# Antibody swaps against a carboxymuconolactone decarboxylase-like protein

How does an antibody grip a surface that mixes nonpolar side chains, charges and exposed backbone? It must cover the greasy patches while supplying partners for the polar groups it takes away from water. That is the problem posed by a site of helices and loops on the carboxymuconolactone decarboxylase-like domain-containing protein of Rhizodiscina lignyota.

Target sequence: MRLEYTPPNAEDYPPDVQPLVKEITAQRATKGVPLGPLYQTLLISPTFAEPWYRFMQTVRYNSAVPTVYRELSMCRVGAINGAAYEWAHHCPLMIKAGVSEEGAETVRTAARGEAGEGRGLTKEQWTVLRYCDAVSDLKVDDKIFSEMKDLFEGDDKKCLELTMTITSYNAVARFLRAVDVAEMQHVEVGKGTIQHL

Starting antibody Fv: VH: EVQLVESGGGLVKPGGSLRLSCAASGYTISKYLTHWVRQAPGKGLEWIGYINAENGYTHYNEKFKTRFTISVDKAKNSAYLQMNSLRAEDTAVYYCTRFDIDIAVIDYWGQGTLVTVSS VL: DIQMTQSPSSLSASVGDRVTITCRASEDVLIYVAWYQQKPGKVPKLLIYDASNLFTGVPSRFSGTGSGTDYTLTISSLQPEDVATYFCQQDYLYPFTFGQGTKLEIK

In silico complex, binder last:
Amino acid sequence: MRLEYTPPNAEDYPPDVQPLVKEITAQRATKGVPLGPLYQTLLISPTFAEPWYRFMQTVRYNSAVPTVYRELSMCRVGAINGAAYEWAHHCPLMIKAGVSEEGAETVRTAARGEAGEGRGLTKEQWTVLRYCDAVSDLKVDDKIFSEMKDLFEGDDKKCLELTMTITSYNAVARFLRAVDVAEMQHVEVGKGTIQHL
Amino acid sequence: EVQLVESGGGLVKPGGSLRLSCAASGYTISKYLTHWVRQAPGKGLEWIGYINAENGYTHYNEKFKTRFTISVDKAKNSAYLQMNSLRAEDTAVYYCTRFDIDIAVIDYWGQGTLVTVSS
Amino acid sequence: DIQMTQSPSSLSASVGDRVTITCRASEDVLIYVAWYQQKPGKVPKLLIYDASNLFTGVPSRFSGTGSGTDYTLTISSLQPEDVATYFCQQDYLYPFTFGQGTKLEIK
Repeated sequence: MRLEYTPPNAEDYPPDVQPLVKEITAQRATKGVPLGPLYQTLLISPTFAEPWYRFMQTVRYNSAVPTVYRELSMCRVGAINGAAYEWAHHCPLMIKAGVSEEGAETVRTAARGEAGEGRGLTKEQWTVLRYCDAVSDLKVDDKIFSEMKDLFEGDDKKCLELTMTITSYNAVARFLRAVDVAEMQHVEVGKGTIQHL
Repeated sequence: EVQLVESGGGLVKPGGSLRLSCAASGYTISKYLTHWVRQAPGKGLEWIGYINAENGYTHYNEKFKTRFTISVDKAKNSAYLQMNSLRAEDTAVYYCTRFDIDIAVIDYWGQGTLVTVSS
Repeated sequence: DIQMTQSPSSLSASVGDRVTITCRASEDVLIYVAWYQQKPGKVPKLLIYDASNLFTGVPSRFSGTGSGTDYTLTISSLQPEDVATYFCQQDYLYPFTFGQGTKLEIK
């Protein structure tokens, strides 16, 4: 870790920051779970942490993108960036939404930029995987964008929101690696358990 | 109107086999998952497994995966549950359900069909 | 497997009463709990998904809350047509598992 973590518990923050910390903790789905290392880092600057938090809440919980595709893209970004925390959190949600277990392994292990079919993924799921890789690698062209747009029957809102999901999760992964936040250190994607999910 | 209608339930002897049908209407089965759920008399609901009609992939509760097989016929807009080596504890009402991949939840249920396994 | 413990197993209430039904997961299911209603002789119907989202066409007197392991279904003002059995379900991890049900009756 290249910066100093802020405290894990809301009561140890300045009074004007405590409401934000309490809100973030409640949204982590377990009462009394302290802040994870990402928000302990972001809260070095509450001014940046608050809009980051609210944007990511929108990406996670207020999107017209079908859950199966949103979770697949989050998992794929985790896999290609070595983000074991993101994978551990989102892989169960991708599987619950209907990606097969074989398909989830394909999302974890497919070569970056690989064109493919089968191996547990539908044609639509492969389109999302390929689009995710193209966005992450700055290799989107008219062909892959049109394929993604056809998936959503030309719905610009869904196209925008999927793209924002992919780009925002790449931003998280890059931040975590740049600052060397502990949850990114040396945990292989798809191996072991990350307890602060 | 979204409807799922199960059929093919009845009386069967232990060790026997039975095939249940689920006819879907008001939606295209290949755009959703189809889940099977059962309820034994006086017991809670128990999840059996699902099929993705688009590519034929299945996921089963470990309890059933050696004896039960889920399949689809996209042309008939229908799903099936093949049950083999039936036991008395398999006596239950069997439901087919629709799983909406957009919101990731079971949103519609059929009325159920009764399977009775007895000597 | 994640066990869902639902309580009470049955209850009687008067029209207009506020009714609460609880469901506890044996481990963290984040927010991924659905609630279903099954009226006598009818198919089960989805009421609430993701703990608090009201399904289309469900009356606004139904609400859900919870996170982690503890979840609640509330009927703010009980109506005669709410006589049913109510089930919670976790849909976080396979195998999906259900509460044992709560039979709701009018006094």

All structures and binding outcomes here are computed, not measured. Numbering is sequential along each chain rather than by an antibody scheme. Antibody residues are marked VH or VL, and unmarked residues are the target's. Each design is built from, and compared with, the parent sequence, meaning the best so far.

## VH N52S/F99M/I101M

What comes of a serine in CDR-H2 and two methionines in CDR-H3? Together they are predicted to weaken binding greatly. In the parent sequence, VH Phe99 rests against Ala97 and VH Ile101 against Val68, while VH Asn52 only grazes Gly98 and Thr122. The variant yields no reliable complex, perhaps because flexible methionines fit these small nonpolar patches less firmly.

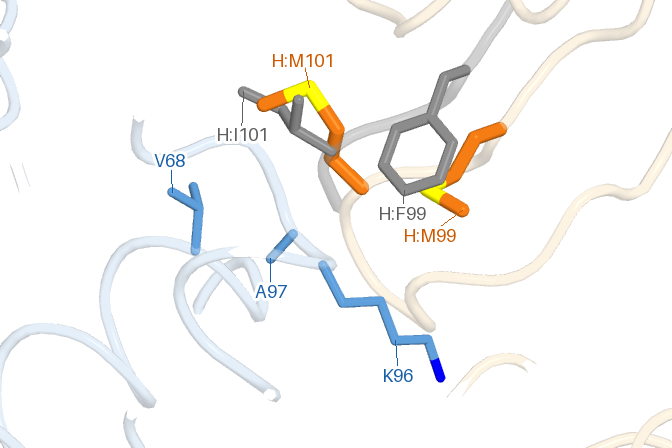
VH I101M and F99M are shown with Val68, Lys96 and Ala97, with old side chains gray, new ones orange and target residues blue. These views use one predicted model apiece and draw its polar contacts as dashes; the text goes by what most predictions agree on, which may be fewer bonds.

## VH A104W and VL L93Y/F96Y

What do three larger side chains do? The prediction is much weaker binding. VH Ala104 sits against Thr67 and Ala97, its backbone hydrogen-bonded to Lys96; VL Leu93 meets Pro92, and VL Phe96 meets Lys96. The variant cannot be placed with confidence, and crowding by tryptophan is one possible cause.

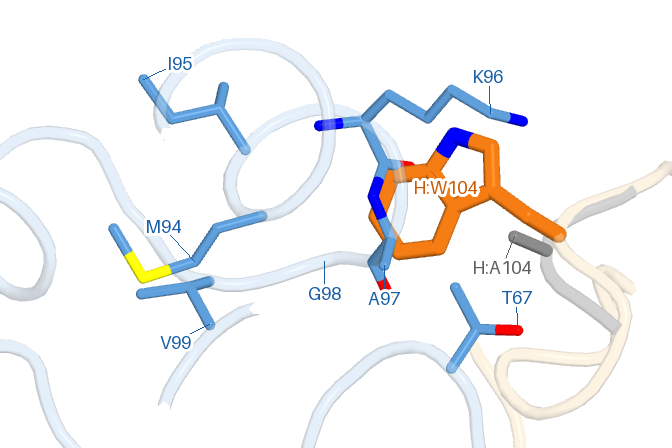
VH A104W is overlaid on the earlier pose near Thr67, Lys96 and Ala97.

## VH I101Y

How does tyrosine compare with isoleucine here in CDR-H3? This swap is predicted to strengthen binding greatly, giving a new parent sequence. VH Tyr101 keeps the contact with Val68 and adds a backbone-to-backbone hydrogen bond with Thr67. That bond does not use the ring, so tyrosine may help by influencing how the loop sits.

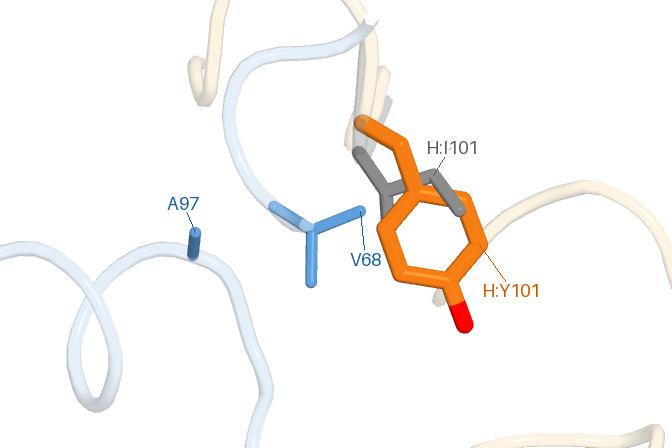
VH I101Y is shown with Val68 and Ala97.

## VL I31L/Y32W/F96Y

What follows from swapping like for like in CDR-L1 and CDR-L3? Predicted binding weakens sharply. VL Tyr32 lies against Leu93 and Lys96, whereas VL Ile31 and VL Phe96 merely brush Tyr61 and Lys96, respectively. No dependable pose remains; the wider tryptophan ring may fit poorly, though it is not tested alone.

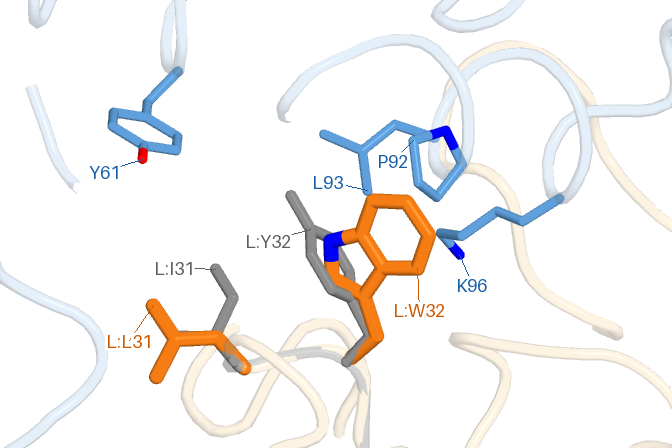
VL Y32W and I31L are overlaid on the earlier pose near Tyr61, Leu93 and Lys96.

## VH Y50M and VL D91E

How does a longer acid fare, paired with methionine in CDR-H2? The pair is predicted to weaken binding substantially. VL Asp91 holds Lys96 through a salt bridge and a backbone hydrogen bond, while VH Tyr50 skims Gly98. The variant's placement is uncertain. Glutamate preserves the charge but could carry it out of position.

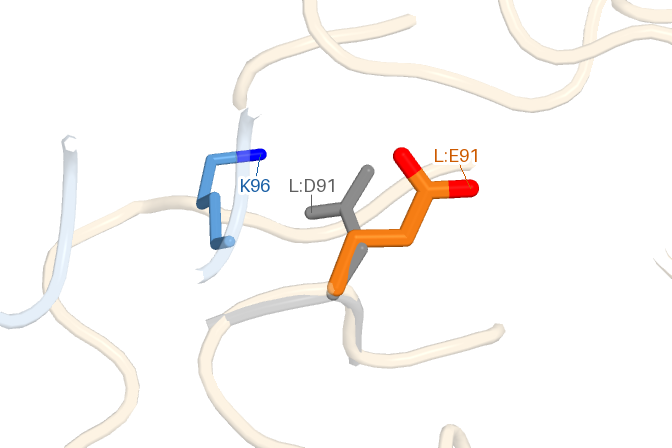
VL D91E is overlaid on the earlier pose beside Lys96.

## VH L33T/N55A/Y57L

What happens with smaller residues in CDR-H1 and CDR-H2? Binding is expected to be far weaker. VH Tyr57 leans on Ser100, with lighter touches from VH Leu33 at Ala97 and Gly98 and from VH Asn55 at Leu121 and Thr122. No credible complex emerges, possibly because too much covering surface disappears at once.

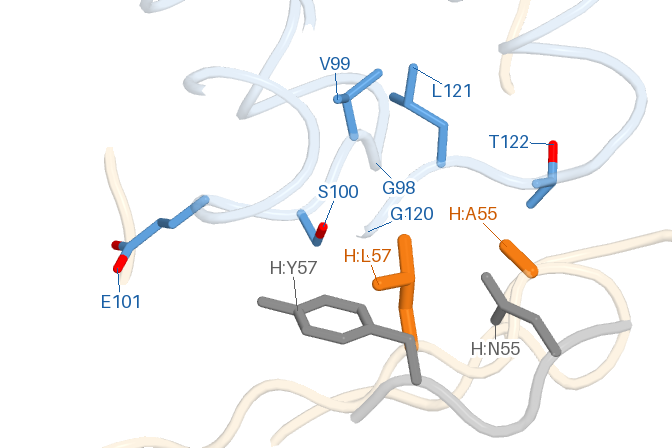
VH Y57L and N55A are overlaid on the earlier pose near Ser100, Leu121 and Thr122.

## VH Y101I and VL L30I

What about isoleucine in both CDR-H3 and CDR-L1? This design is predicted to weaken binding markedly. VH Ile101 still meets Val68 and forms backbone hydrogen bonds with Thr67 and Val68, while VL Ile30 loses the leucine's faint contact with His89. These contacts do not explain so large a drop.

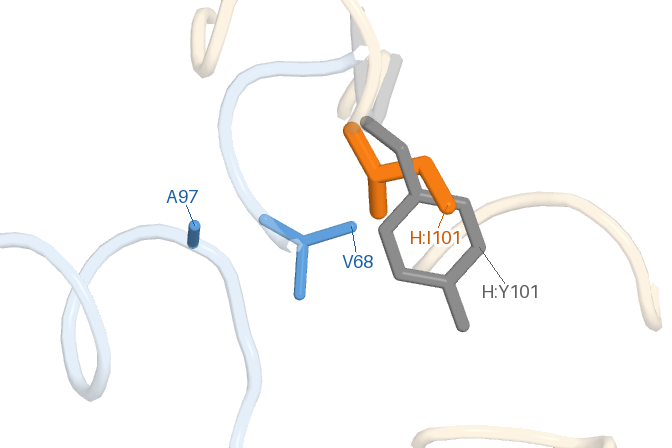
VH Y101I is shown with Val68 and Ala97.

## VL I31T/Y92E

How are a threonine and a glutamate received? Modelled binding becomes far weaker. VL Tyr92 in CDR-L3 covers Pro92 and Leu93, and VL Ile31 is marginal at Tyr61. The variant finds no trustworthy pose, plausibly because a charged carboxylate is a poor partner for that nonpolar patch.

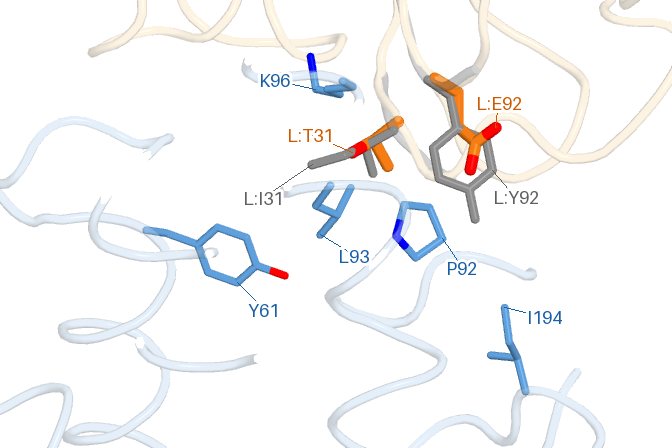
VL Y92E and I31T are overlaid on the earlier pose near Tyr61, Pro92 and Leu93.

## VH A104M and VL D28E/L30I

What does methionine in CDR-H3 bring, alongside two conservative CDR-L1 swaps? A large weakening of binding is predicted, and the pose becomes unreliable. VL Asp28 has no lasting contact and VL Leu30 only grazes His89, but VH Ala104 nestles against Thr67 and Ala97. Space there may be tight, although VL L30I, shared with another weakened design, could also contribute.

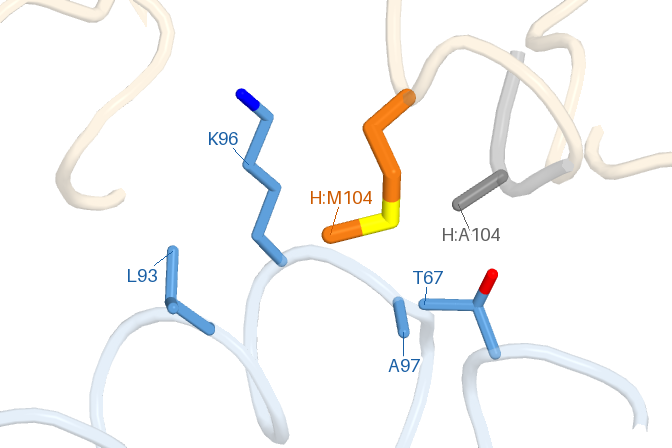
VH A104M is shown with Thr67, Lys96 and Ala97.

## VL Y32E/Y94R

What if two tyrosines become charged residues? The swaps are predicted to weaken binding severely. VL Tyr32 contacts Leu93 and Lys96; VL Tyr94 lies along Ile95 and Lys96 and hydrogen-bonds to the lysine's backbone. The complex is no longer well defined. Both rings are gone, and arginine may also repel Lys96.

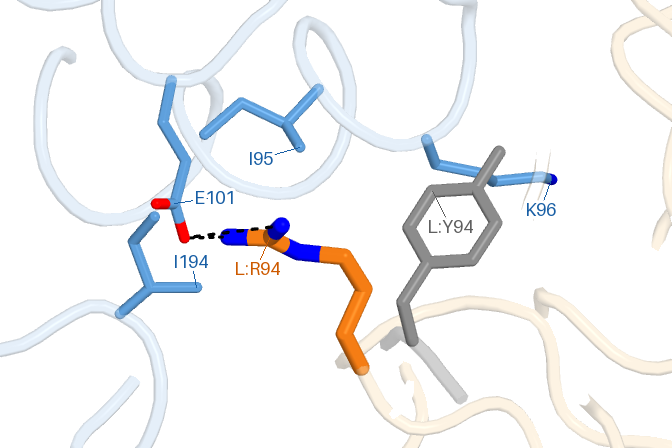
VL Y94R is shown with Ile95, Lys96 and Glu101.

## VH F99W

How does tryptophan compare with phenylalanine in CDR-H3? Alone, it is predicted to weaken binding greatly. VH Phe99 presses against Ala97, whereas the variant has no convincing pose. Since methionine here also belongs to a much weaker design, the position may need phenylalanine's particular shape.

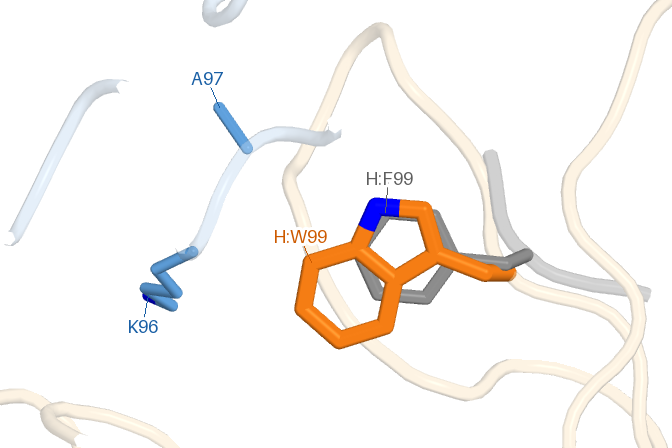
VH F99W is shown with Lys96 and Ala97.

## VL L30F/L93P/Y94F

What results from two phenylalanines and a proline? Predicted binding weakens steeply, with no settled pose. VL Leu30 and VL Leu93 only brush His89 and Pro92, respectively. However, VL Y94F removes the hydroxyl that bonds to the Lys96 backbone, and proline could reshape CDR-L3; either might matter.

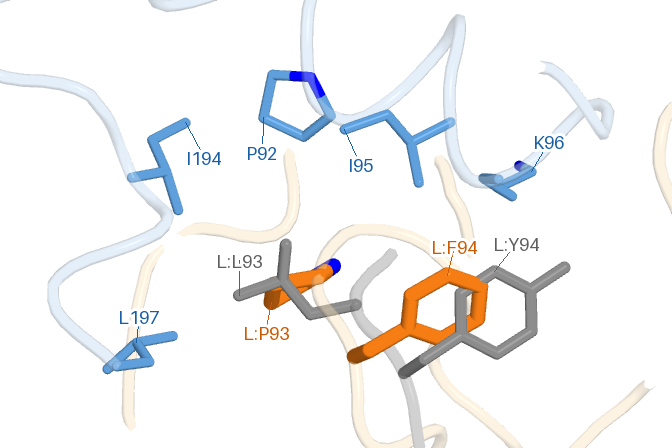
VL Y94F and L93P are shown with Pro92, Ile95 and Lys96.

## VH Y32H and VL L93I

What do histidine in CDR-H1 and isoleucine in CDR-L3 change? They are predicted to strengthen binding, and both enter the parent sequence. Neither residue at VH 32 steadily contacts the target, and VL Ile93 grazes Pro92 as leucine does. VH Asp102 even loses its contact with Pro66, so the contacts leave the gain unexplained.

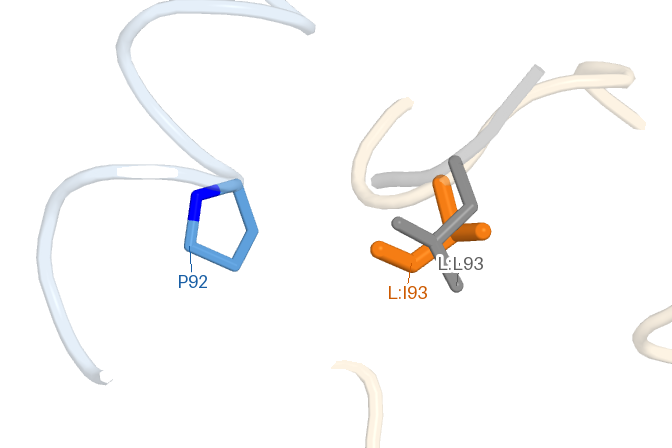
VL L93I is shown beside Pro92.

## VH Y101I

What does restoring isoleucine do by itself? Predicted binding weakens. Contact with Val68 persists and VH Asp102 regains Pro66, but the backbone bond from VH 101 to Thr67 disappears. That loss may contribute, although isoleucine makes this bond in another sequence context.

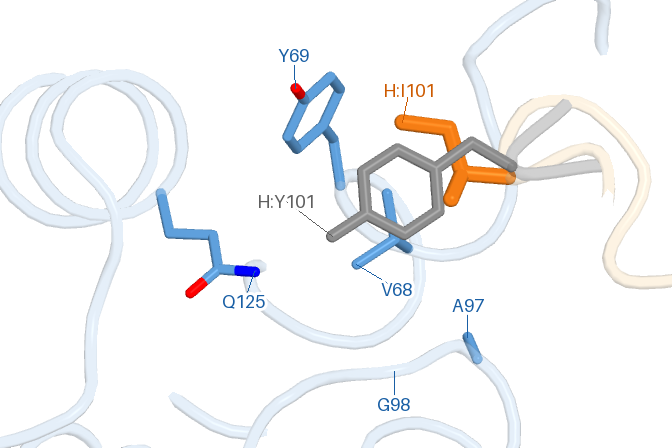
VH Y101I is shown with Val68, Tyr69 and Ala97.

## VH E54N/D100S/Y101I

What if that reversion comes with two acids neutralized? The combination is predicted to strengthen binding and becomes the parent sequence. In CDR-H2, VH Asn54 keeps the Thr122 contact without placing a negative charge near Glu124. VH Ser100, like the aspartate, has no steady contact, while VH Ile101 meets Val68 and makes backbone bonds with Thr67 and Val68.

Because the reversion alone weakens predicted binding, the gain probably depends on one or both accompanying swaps. Relief of charge repulsion is a plausible reason.

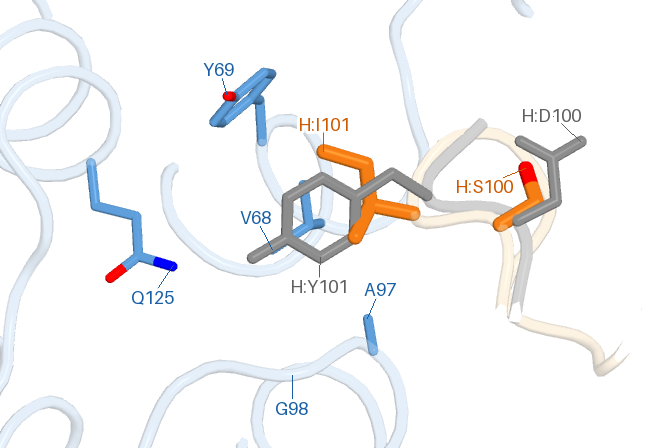
VH Y101I and D100S are shown with Val68, Tyr69 and Ala97.

## VL Y92N

What does asparagine do in place of this CDR-L3 tyrosine? It is predicted to weaken binding sharply. VL Asn92 gives up Pro92 and Leu93 for a glancing touch on Lys96, and VL Tyr94 loses Ile95. As with glutamate here, a smaller polar side chain seems unable to replace the ring's nonpolar surface.

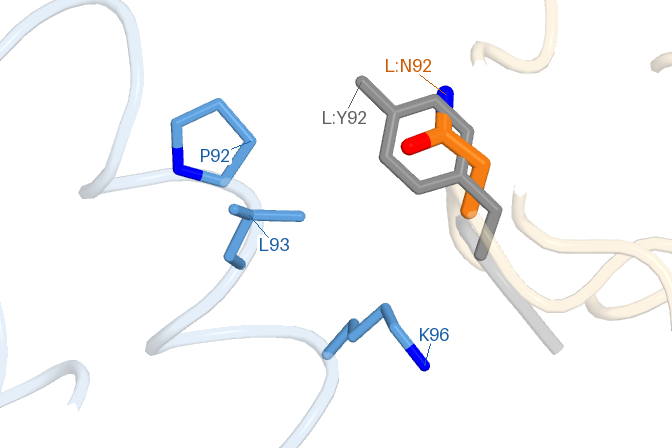
VL Y92N is shown with Pro92, Leu93 and Lys96.

## VH D102Y and VL F96H

How does the design respond to a new ring in each CDR3? Much weaker binding is predicted. VH Asp102 sits against Pro66 and hydrogen-bonds to Thr67 through its backbone, while VL Phe96 skims Lys96. The variant has no secure placement; tyrosine's bulk might disturb the backbone pairing, but the swaps are not separated.

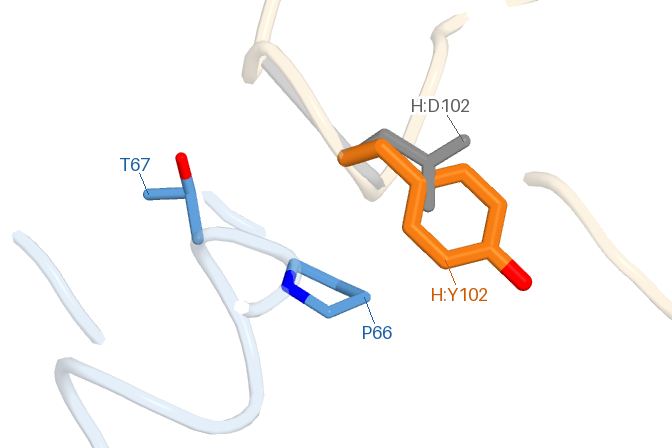
VH D102Y is overlaid on the earlier pose near Pro66 and Thr67.

## The resulting design

The best design overall carries VH Y32H/E54N/D100S and VL L93I, with VH 101 back at isoleucine. It is predicted to bind far more strongly than the start, with a confidently modelled interface.

Final antibody Fv: VH: EVQLVESGGGLVKPGGSLRLSCAASGYTISKHLTHWVRQAPGKGLEWIGYINANNGYTHYNEKFKTRFTISVDKAKNSAYLQMNSLRAEDTAVYYCTRFSIDIAVIDYWGQGTLVTVSS VL: DIQMTQSPSSLSASVGDRVTITCRASEDVLIYVAWYQQKPGKVPKLLIYDASNLFTGVPSRFSGTGSGTDYTLTISSLQPEDVATYFCQQDYIYPFTFGQGTKLEIK

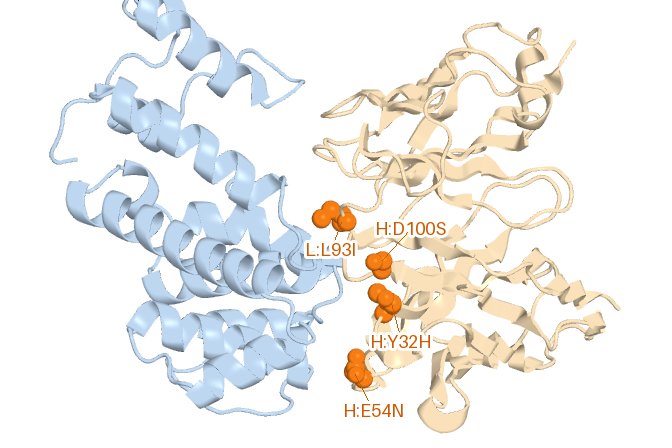
The whole final complex shows the target in pale blue, the antibody in pale orange and side chains that differ from the start as orange spheres.

## What this target wants

The predictions favor surrounding Lys96 with a short acid at VL 91 and tyrosines at VL 32 and VL 94, the latter bonding to its backbone. They favor tyrosine at VL 92 over Pro92 and Leu93, and phenylalanine at VH 99 against Ala97. These last two preferences are supported by single swaps.

CDR-H3 pairs its backbone with Thr67 and Val68. The models favor keeping aspartate at VH 102 and a small alanine at VH 104, with isoleucine or tyrosine at VH 101 depending on the surrounding sequence. In CDR-H2, neutral asparagines at VH 54 and VH 55 meet Thr122, and VH Tyr57 covers Ser100. At the edges, VH Lys31 forms a salt bridge with Glu153 and framework VL Ser67 bonds to the Ala29 backbone, though neither position is varied.

The predictions argue against tryptophan at VH 99 and small polar residues at VL 92. More tentatively, since those swaps come in groups, they disfavor bulk at VH 104, charges replacing the tyrosines around Lys96, and an acid facing Glu124.